The target was a DUF6894 domain-containing protein from an unclassified Bradyrhizobium.

Target sequence: MPRYSFHLNRNDKAALDIAGLTFLDHQAAWEEATMACGEMIRTIDGHLQPGAGWRMEVTDEAGKLIYRLRFIAESFE

Starting nanobody binder, numbered sequentially like the target: QVQLQESGGGLVQTGGSLRLSCKASGRKFKKLFTAWSRQAPGKQREFVASIFRSGEHQYYSGSVKGRFTVSRDNAKETVYLQMNDLKPEDSAVYYCAALPLEGDPDDEDADNYWGRGTQVTVSS

Predicted starting complex, target first:
Amino acid sequence: MPRYSFHLNRNDKAALDIAGLTFLDHQAAWEEATMACGEMIRTIDGHLQPGAGWRMEVTDEAGKLIYRLRFIAESFE
Amino acid sequence: QVQLQESGGGLVQTGGSLRLSCKASGRKFKKLFTAWSRQAPGKQREFVASIFRSGEHQYYSGSVKGRFTVSRDNAKETVYLQMNDLKPEDSAVYYCAALPLEGDPDDEDADNYWGRGTQVTVSS
């Protein structure tokens, strides 16, 4: 099965790499990355500050970026 | 602030089992994403397993999937790594890492926290 990595970035800083995950294909990796992002938001539990952001990036075994998910909090005043 | 204390390493025969513990302390334990990594001599540190606060999602590298189980006890502020069917290539220093997921830009503890590591040696 192909290998993928999830790269977690907080406020544009590399936070944690989850490497060597195996999924059937790109679509399976995408689905898991979206579920992982849901868990991140739930774990923040309403404490996300405006101006903060998270980015989840998915790369294949060669290191090619295939997906990016971003969360951006902004306030307007 | 979070402090991590790893335990449970040691010497074991091929096919044996070990259970590693990572005790975290600090106000933010329930907000932490935690991971196990390992580093063998002469190799780069590699991801092993991770778990979210809920315990509903666990991730494993392909090299350990099916043999290792990560779990979390929020009441004890502890993350475990159960390692079964151990092989010589599993020999490494195992590190616990924690990532606070709160998005406070002024938080001085925004970086990952790492433990000192625990040695696992699997003999043939």

Every structure and binding outcome here came from prediction rather than measurement.

## Mutant 1: His57Tyr

With His57Tyr, the binder was predicted to bind about as well as before. Both rings at this CDR2 position lay against Met35 and Glu39 on a target helix, so the larger one reached no new partner. The starting sequence remained the working design.

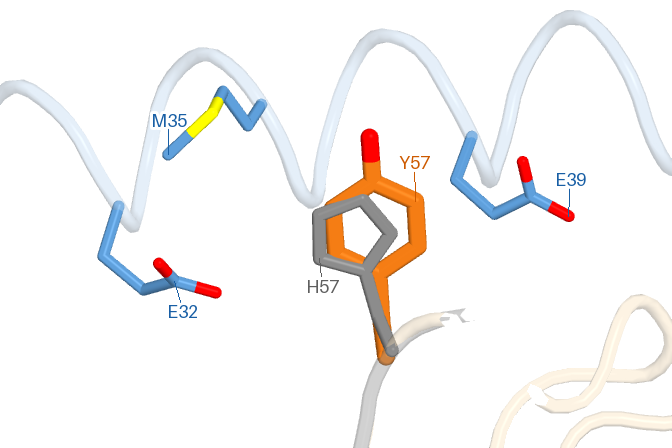
His57Tyr with the old side chain in gray, the new in orange, and target Glu32, Met35 and Glu39 in blue. The close-ups each come from a single predicted structure, whose polar contacts are dashed; a bond that most other predictions lack is treated as absent in the text.

## Mutant 2: Ala110Asp

Ala110Asp gave predicted binding equivalent to the working design's and was not kept. This CDR3 residue hydrogen-bonded to target Arg10 through its backbone before and after, an interaction that needs no particular side chain.

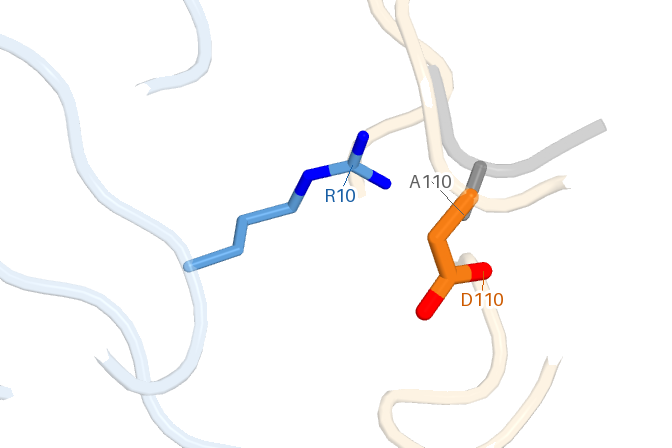
Ala110Asp beside target Arg10.

## Mutant 3: Pro100Asp/Glu102Val

Pro100Asp/Glu102Val brought no real change in predicted binding and was set aside. In CDR3, position 100 kept its backbone hydrogen bond to target Arg10, while Val102 met target His47 where the glutamate had only grazed Arg10. Binder Leu99 and Leu101 lost contact with target Trp54, perhaps offsetting that gain.

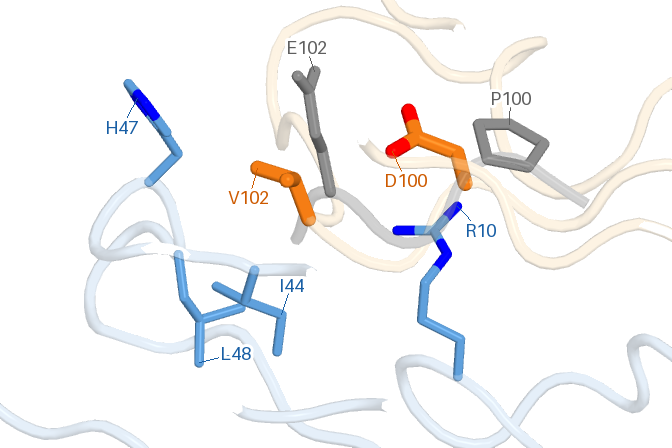
Pro100Asp/Glu102Val with target Arg10, Ile44, His47 and Leu48.

## Mutant 4: Tyr59Asn/Pro100Asp

Tyr59Asn/Pro100Asp was unfavorable for predicted binding and was dropped. In CDR2, Tyr59 had rested against target Leu21 and Glu32 and hydrogen-bonded to the latter. The mutant gave no reliable model of the complex. Since Asp100 had been tolerated in mutant 3, suspicion fell on the short asparagine, which lacks tyrosine's reach and aromatic surface.

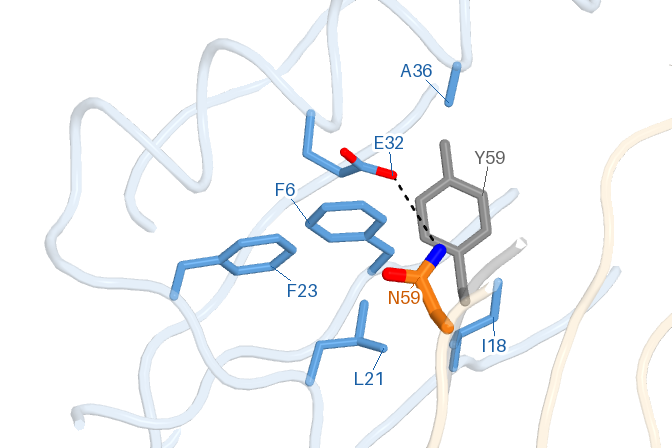
Tyr59Asn with target residues including Ile18, Leu21 and Glu32.

## Mutant 5: Phe33Tyr/Tyr59Glu/Leu101Pro

As for Phe33Tyr/Tyr59Glu/Leu101Pro, the binder was predicted to bind worse, could not be placed with confidence, and was discarded. Any of the three could have contributed. Tyr33 added a hydroxyl to a CDR1 ring that had touched target Leu16 and Ile18, and Glu59 risked repelling target Glu32. Pro101 removed a CDR3 leucine that had contacted target Met40, Thr43, Ile44 and Trp54.

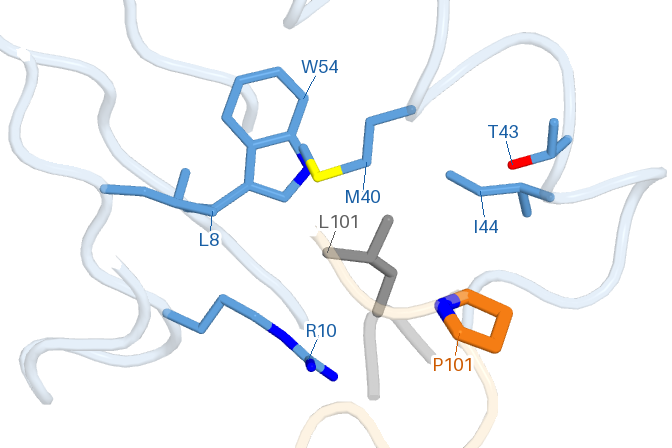
Leu101Pro with target residues including Met40, Thr43, Ile44 and Trp54.

## Mutant 6: Glu102Gly/Ala110Asp

Compared with the working design, Glu102Gly/Ala110Asp produced similar predicted binding and was not adopted. Binder position 102 still only brushed the target. Asp110 now formed a salt bridge with target Arg10, but binder Leu101 lost its backbone hydrogen bond to target Trp54, possibly an even trade.

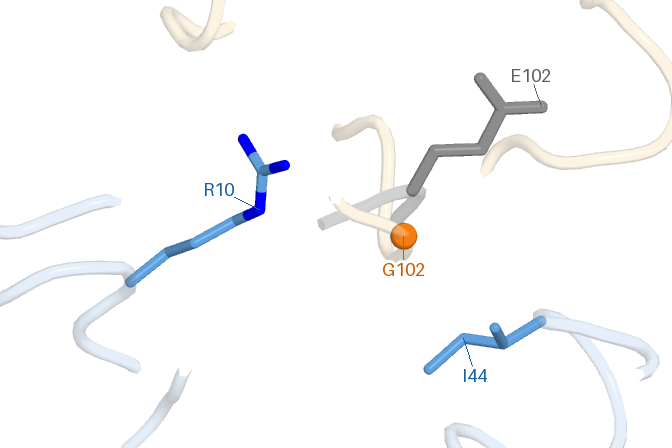
Glu102Gly near target Arg10 and Ile44.

## Mutant 7: His57Leu/Asn112Tyr

His57Leu/Asn112Tyr was a predicted improvement and became the working design. Leu57 kept target Met35 and Glu39 and added Ala36, a plausible match of an aliphatic side chain to a partly nonpolar helix face. In CDR3, Tyr112 exchanged a hydrogen bond to the backbone of target Ala15 for broader packing across Ala14, Ala15 and Leu16. The binder also shifted, and neither substitution could be credited alone.

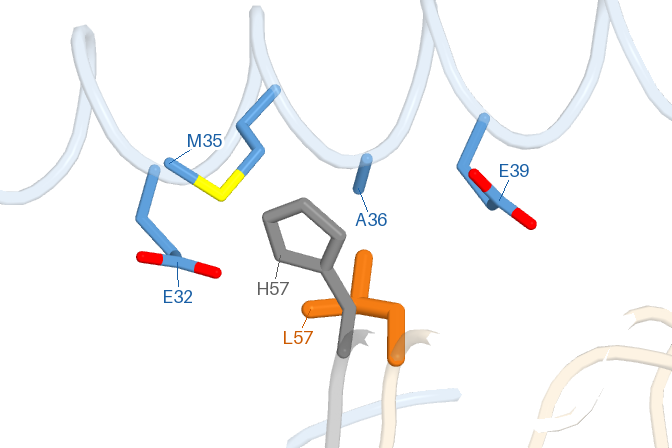
His57Leu with target Glu32, Met35, Ala36 and Glu39.

## Mutant 8: Ala97Ser

Ala97Ser was neutral for predicted binding and was left behind. Both small side chains at the base of CDR3 scarcely reached target Leu16, so the hydroxyl apparently had little to act on.

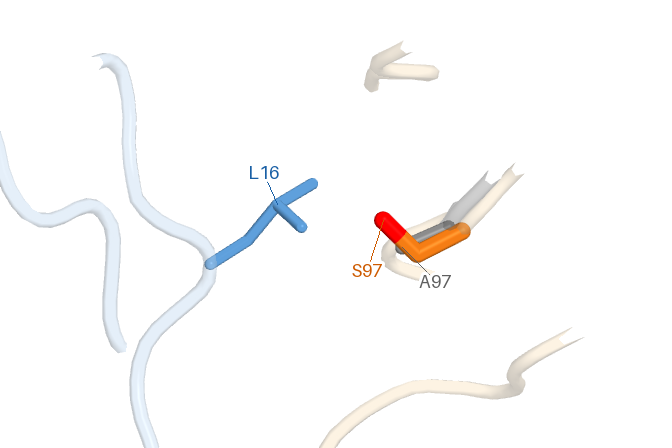
Ala97Ser near target Leu16.

## Mutant 9: Tyr59Thr/Asp111Tyr

With Tyr59Thr/Asp111Tyr, predicted binding ended up far worse, and the pair was rejected. Binder Tyr59 had covered target Ala19, Leu21 and Glu32, while Asp111 in CDR3 had sat against target Arg10 and Lys13. No dependable structure emerged, but losing both an aromatic surface and an acid beside two basic residues was a plausible cause.

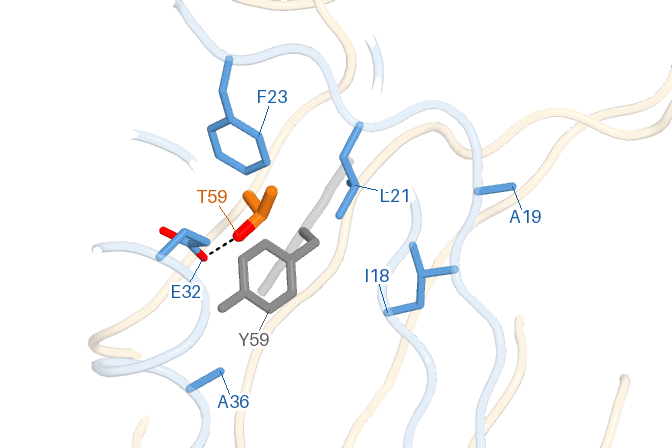
Tyr59Thr with target residues including Ala19, Leu21 and Glu32.

## Mutant 10: Ser50Asn/Leu101Thr

Ser50Asn/Leu101Thr produced looser predicted binding than the working design and was dropped. In CDR2, Ser50 had hydrogen-bonded to the backbone of target Ile18, which Asn50 merely grazed. Binder Thr101 contacted target Thr43 and Ile44, where leucine had contacted Ile44 and His47. Either the lost bond or the smaller nonpolar surface may have mattered.

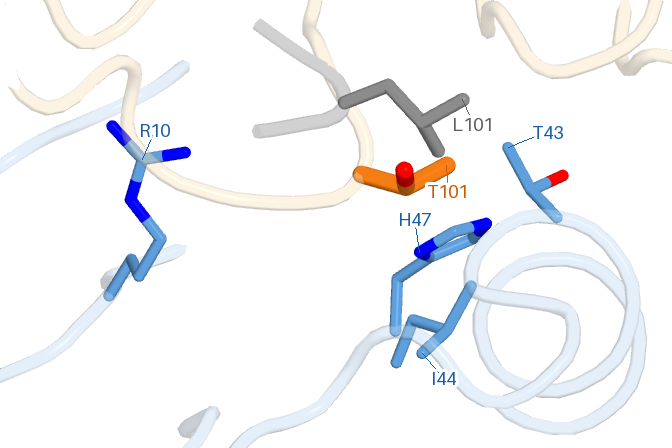
Leu101Thr with target Arg10, Thr43, Ile44 and His47.

## Mutant 11: Glu56Asp/Tyr112Phe

Glu56Asp/Tyr112Phe was a regression in predicted binding and was not kept. The shorter Asp56 in CDR2 escaped the like charge of target Glu39 but lost a salt bridge to target Arg42. Binder Phe112 retained target Ala15 and Leu16 but not Ala14. Conservative as both substitutions looked, the binder moved on the target.

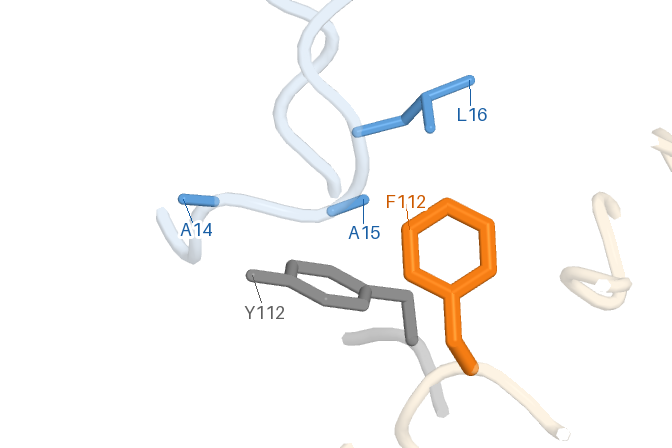
Tyr112Phe with target Ala14, Ala15 and Leu16.

## Mutant 12: Leu32Lys/Asp111Lys

Leu32Lys/Asp111Lys was strongly unfavorable for predicted binding and was discarded. Without a trustworthy model, only the old contacts offered clues. Leu32 in CDR1 had nestled against target Thr43, Ile44 and Trp54, a largely nonpolar patch probably ill suited to a charge. Binder Lys111 would likely have repelled target Arg10 and Lys13.

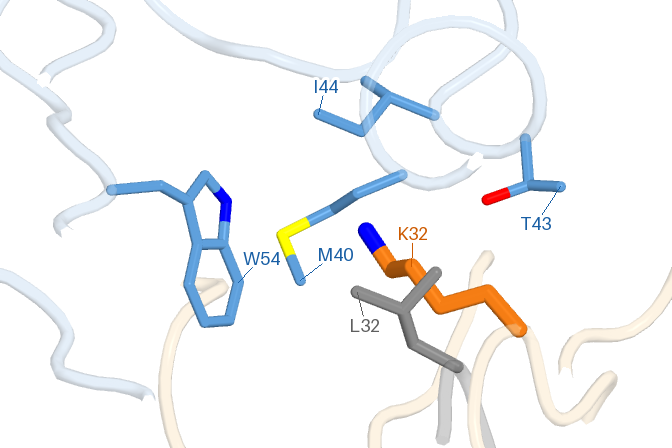
Leu32Lys with target Met40, Thr43, Ile44 and Trp54.

## Mutant 13: Ser50Phe/Leu99Phe

As for Ser50Phe/Leu99Phe, the binder was predicted to bind far worse and was rejected. Phe50 could not supply serine's side-chain hydrogen bond to target Ile18, and Phe99 replaced a CDR3 leucine fitted against target Leu8 and Trp54. The rings may have crowded the interface, though the complex was too uncertain to show it.

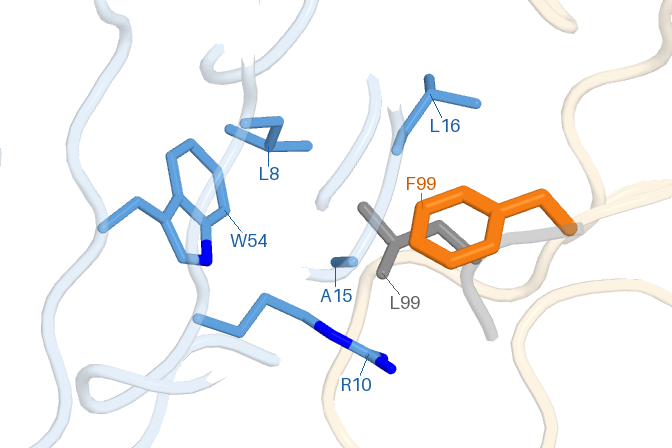
Leu99Phe with target residues including Leu8, Leu16 and Trp54.

## Mutant 14: Phe33Arg/Asp107Gln

Phe33Arg/Asp107Gln produced much looser predicted binding, with no convincing bound arrangement, and was dropped. Binder Phe33 had lain on target Leu16 and Ile18, whereas Asp107 in CDR3 had no consistent partner. A charge facing that hydrophobic strand was the likelier cause, although it was not tested alone.

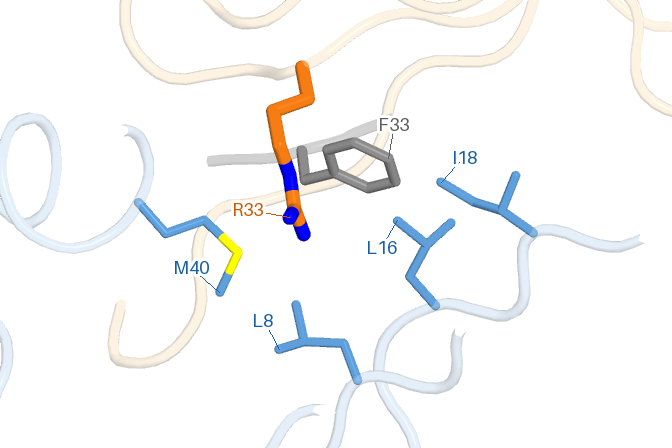
Phe33Arg with target Leu8, Leu16, Ile18 and Met40.

## Mutant 15: Tyr112Trp

Tyr112Trp was a step back in predicted binding and was not adopted. The binder's tyrosine had spanned target Ala14, Ala15 and Leu16. The larger indole may not have fitted there, but no reliable structure was available to confirm this.

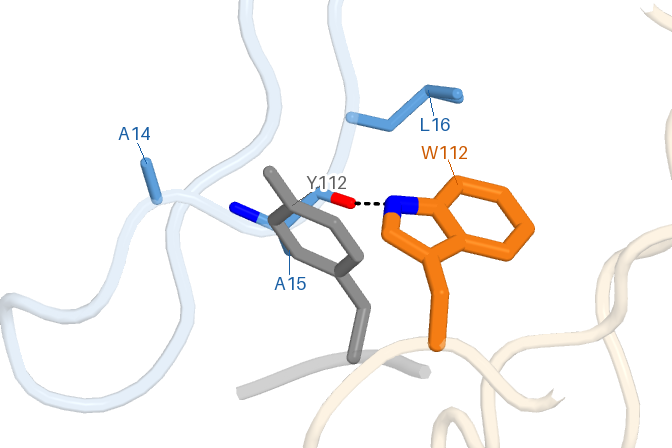
Tyr112Trp with target Ala14, Ala15 and Leu16.

## Mutant 16: Phe33Val/Pro105Ile

Phe33Val/Pro105Ile was favorable for predicted binding and was carried forward. Binder Val33 kept target Leu16, gave up Ile18, and gained Leu8 and Met40, while binder Ser50 and Phe52 closed onto target Ile18. This suggested that a smaller hydrophobe let its neighbors settle in. Position 105 in CDR3 made no lasting contact before or after, but an indirect contribution remained possible.

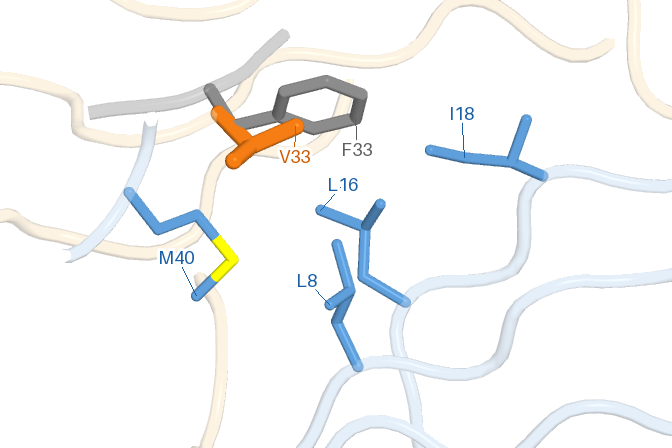
Phe33Val with target Leu8, Leu16, Ile18 and Met40.

## Mutant 17: Arg53Pro/Glu102Val/Tyr112Leu

With Arg53Pro/Glu102Val/Tyr112Leu, the binder was predicted to bind better and became the working design. Pro53 in CDR2 preserved arginine's contact with target Thr43. Binder Val102 kept target His47 and added packing on Ile44 and a backbone hydrogen bond to Arg10, while binder Leu112 retained only target Leu16. The binder shifted, and its Lys31 engaged target Thr43. Valine plausibly suited the nonpolar Ile44, but the three effects could not be separated.

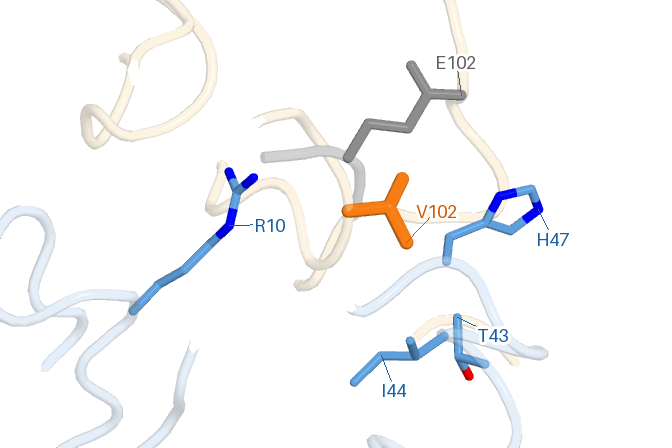
Glu102Val with target Arg10, Thr43, Ile44 and His47.

## Mutant 18: Pro100Asp

Pro100Asp produced tighter predicted binding than the working design and was kept. The aspartate itself lost proline's backbone hydrogen bond to target Arg10 and only skimmed target Trp54. Farther along CDR3, however, the backbones of Gly103 and Ile105 hydrogen-bonded to target Gln49, and Ile105 met target Gly51. Removing proline's constraint may have let the loop rearrange. The same substitution had brought no gain in the pairs of mutants 3 and 4, so its value probably depended on the surrounding sequence.

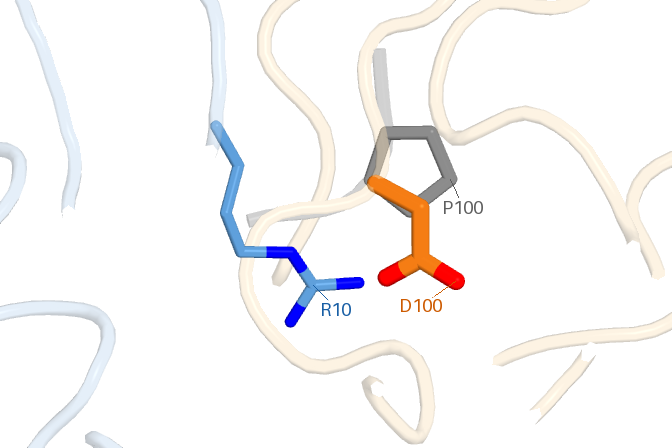
Pro100Asp near target Arg10.

## Mutant 19: Gly55Asn/Gly103Tyr/Leu112Ile

Gly55Asn/Gly103Tyr/Leu112Ile was a predicted regression and was discarded. Asn55 in CDR2 lost glycine's glancing contact with target Glu39, and binder Ile112 added target Ala15. Binder Tyr103 traded backbone hydrogen bonds with target Arg10 and Gln49 for packing on Arg10, Ala52 and Trp54 and hydrogen bonds to Asn11 and Gly53. The contacts did not clearly explain the decline, though replacing two glycines may have strained the loops.

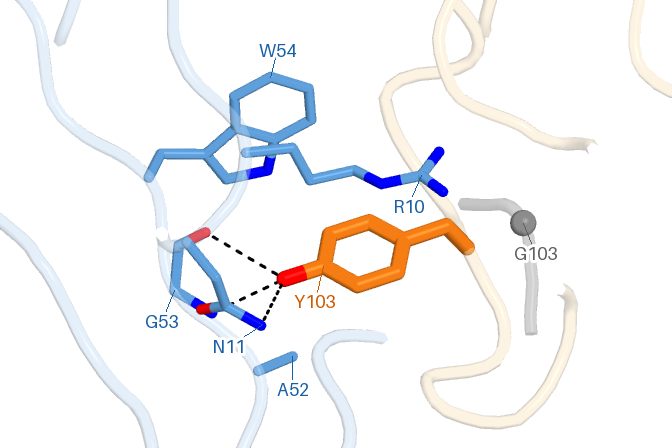
Gly103Tyr with target Arg10, Asn11, Ala52, Gly53 and Trp54.

## The resulting design

Mutant 18 was the best overall, with a confidently modelled interface and far better predicted binding than the start. Relative to the starting sequence, it carried Phe33Val/Arg53Pro/His57Leu/Pro100Asp/Glu102Val/Pro105Ile/Asn112Leu.

Final sequence: QVQLQESGGGLVQTGGSLRLSCKASGRKFKKLVTAWSRQAPGKQREFVASIFPSGELQYYSGSVKGRFTVSRDNAKETVYLQMNDLKPEDSAVYYCAALDLVGDIDDEDADLYWGRGTQVTVSS

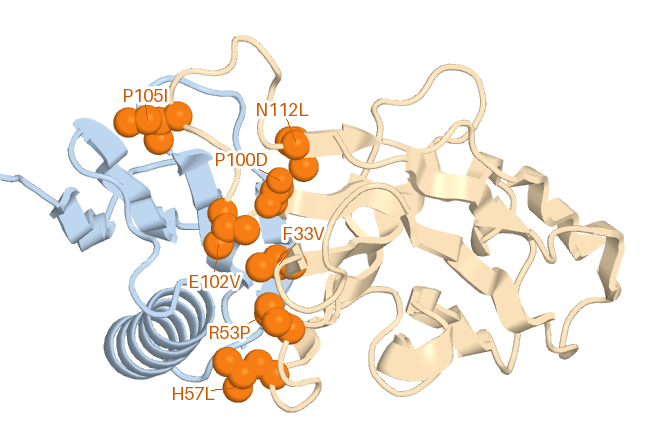
The final complex, with the target in pale blue, the binder in pale orange, and side chains that differ from the start as orange spheres.

## What the predictions favored

The predictions favored moderately sized aliphatic side chains against the target's nonpolar surface. Binder Val33, Leu99 and Leu112 gathered around target Leu16, and binder Leu101 met target Met40, Thr43 and Trp54. Binder Leu57 lay along the target helix near Ala36, and binder Val102 touched target His47. Aromatic rings had their place too: binder Phe47, Phe52 and Tyr59 surrounded target Ile18, with Tyr59 also hydrogen-bonding to target Glu32.

Among polar features, the favored design kept an acid at binder position 111 for target Arg10 and Lys13, a small serine at 50, and Ser54 for hydrogen bonding to target Glu39. With aspartate replacing proline at 100, its CDR3 backbone reached target Gln49 through Gly103 and Ile105.

The changes to avoid were positive charges at binder positions 32, 33 or 111, loss of Tyr59 or Leu101, larger residues at 50 or 99, replacement of glycines 55 and 103, and tryptophan at 112. Only the last was tested alone, so the others remained inferences from combined substitutions.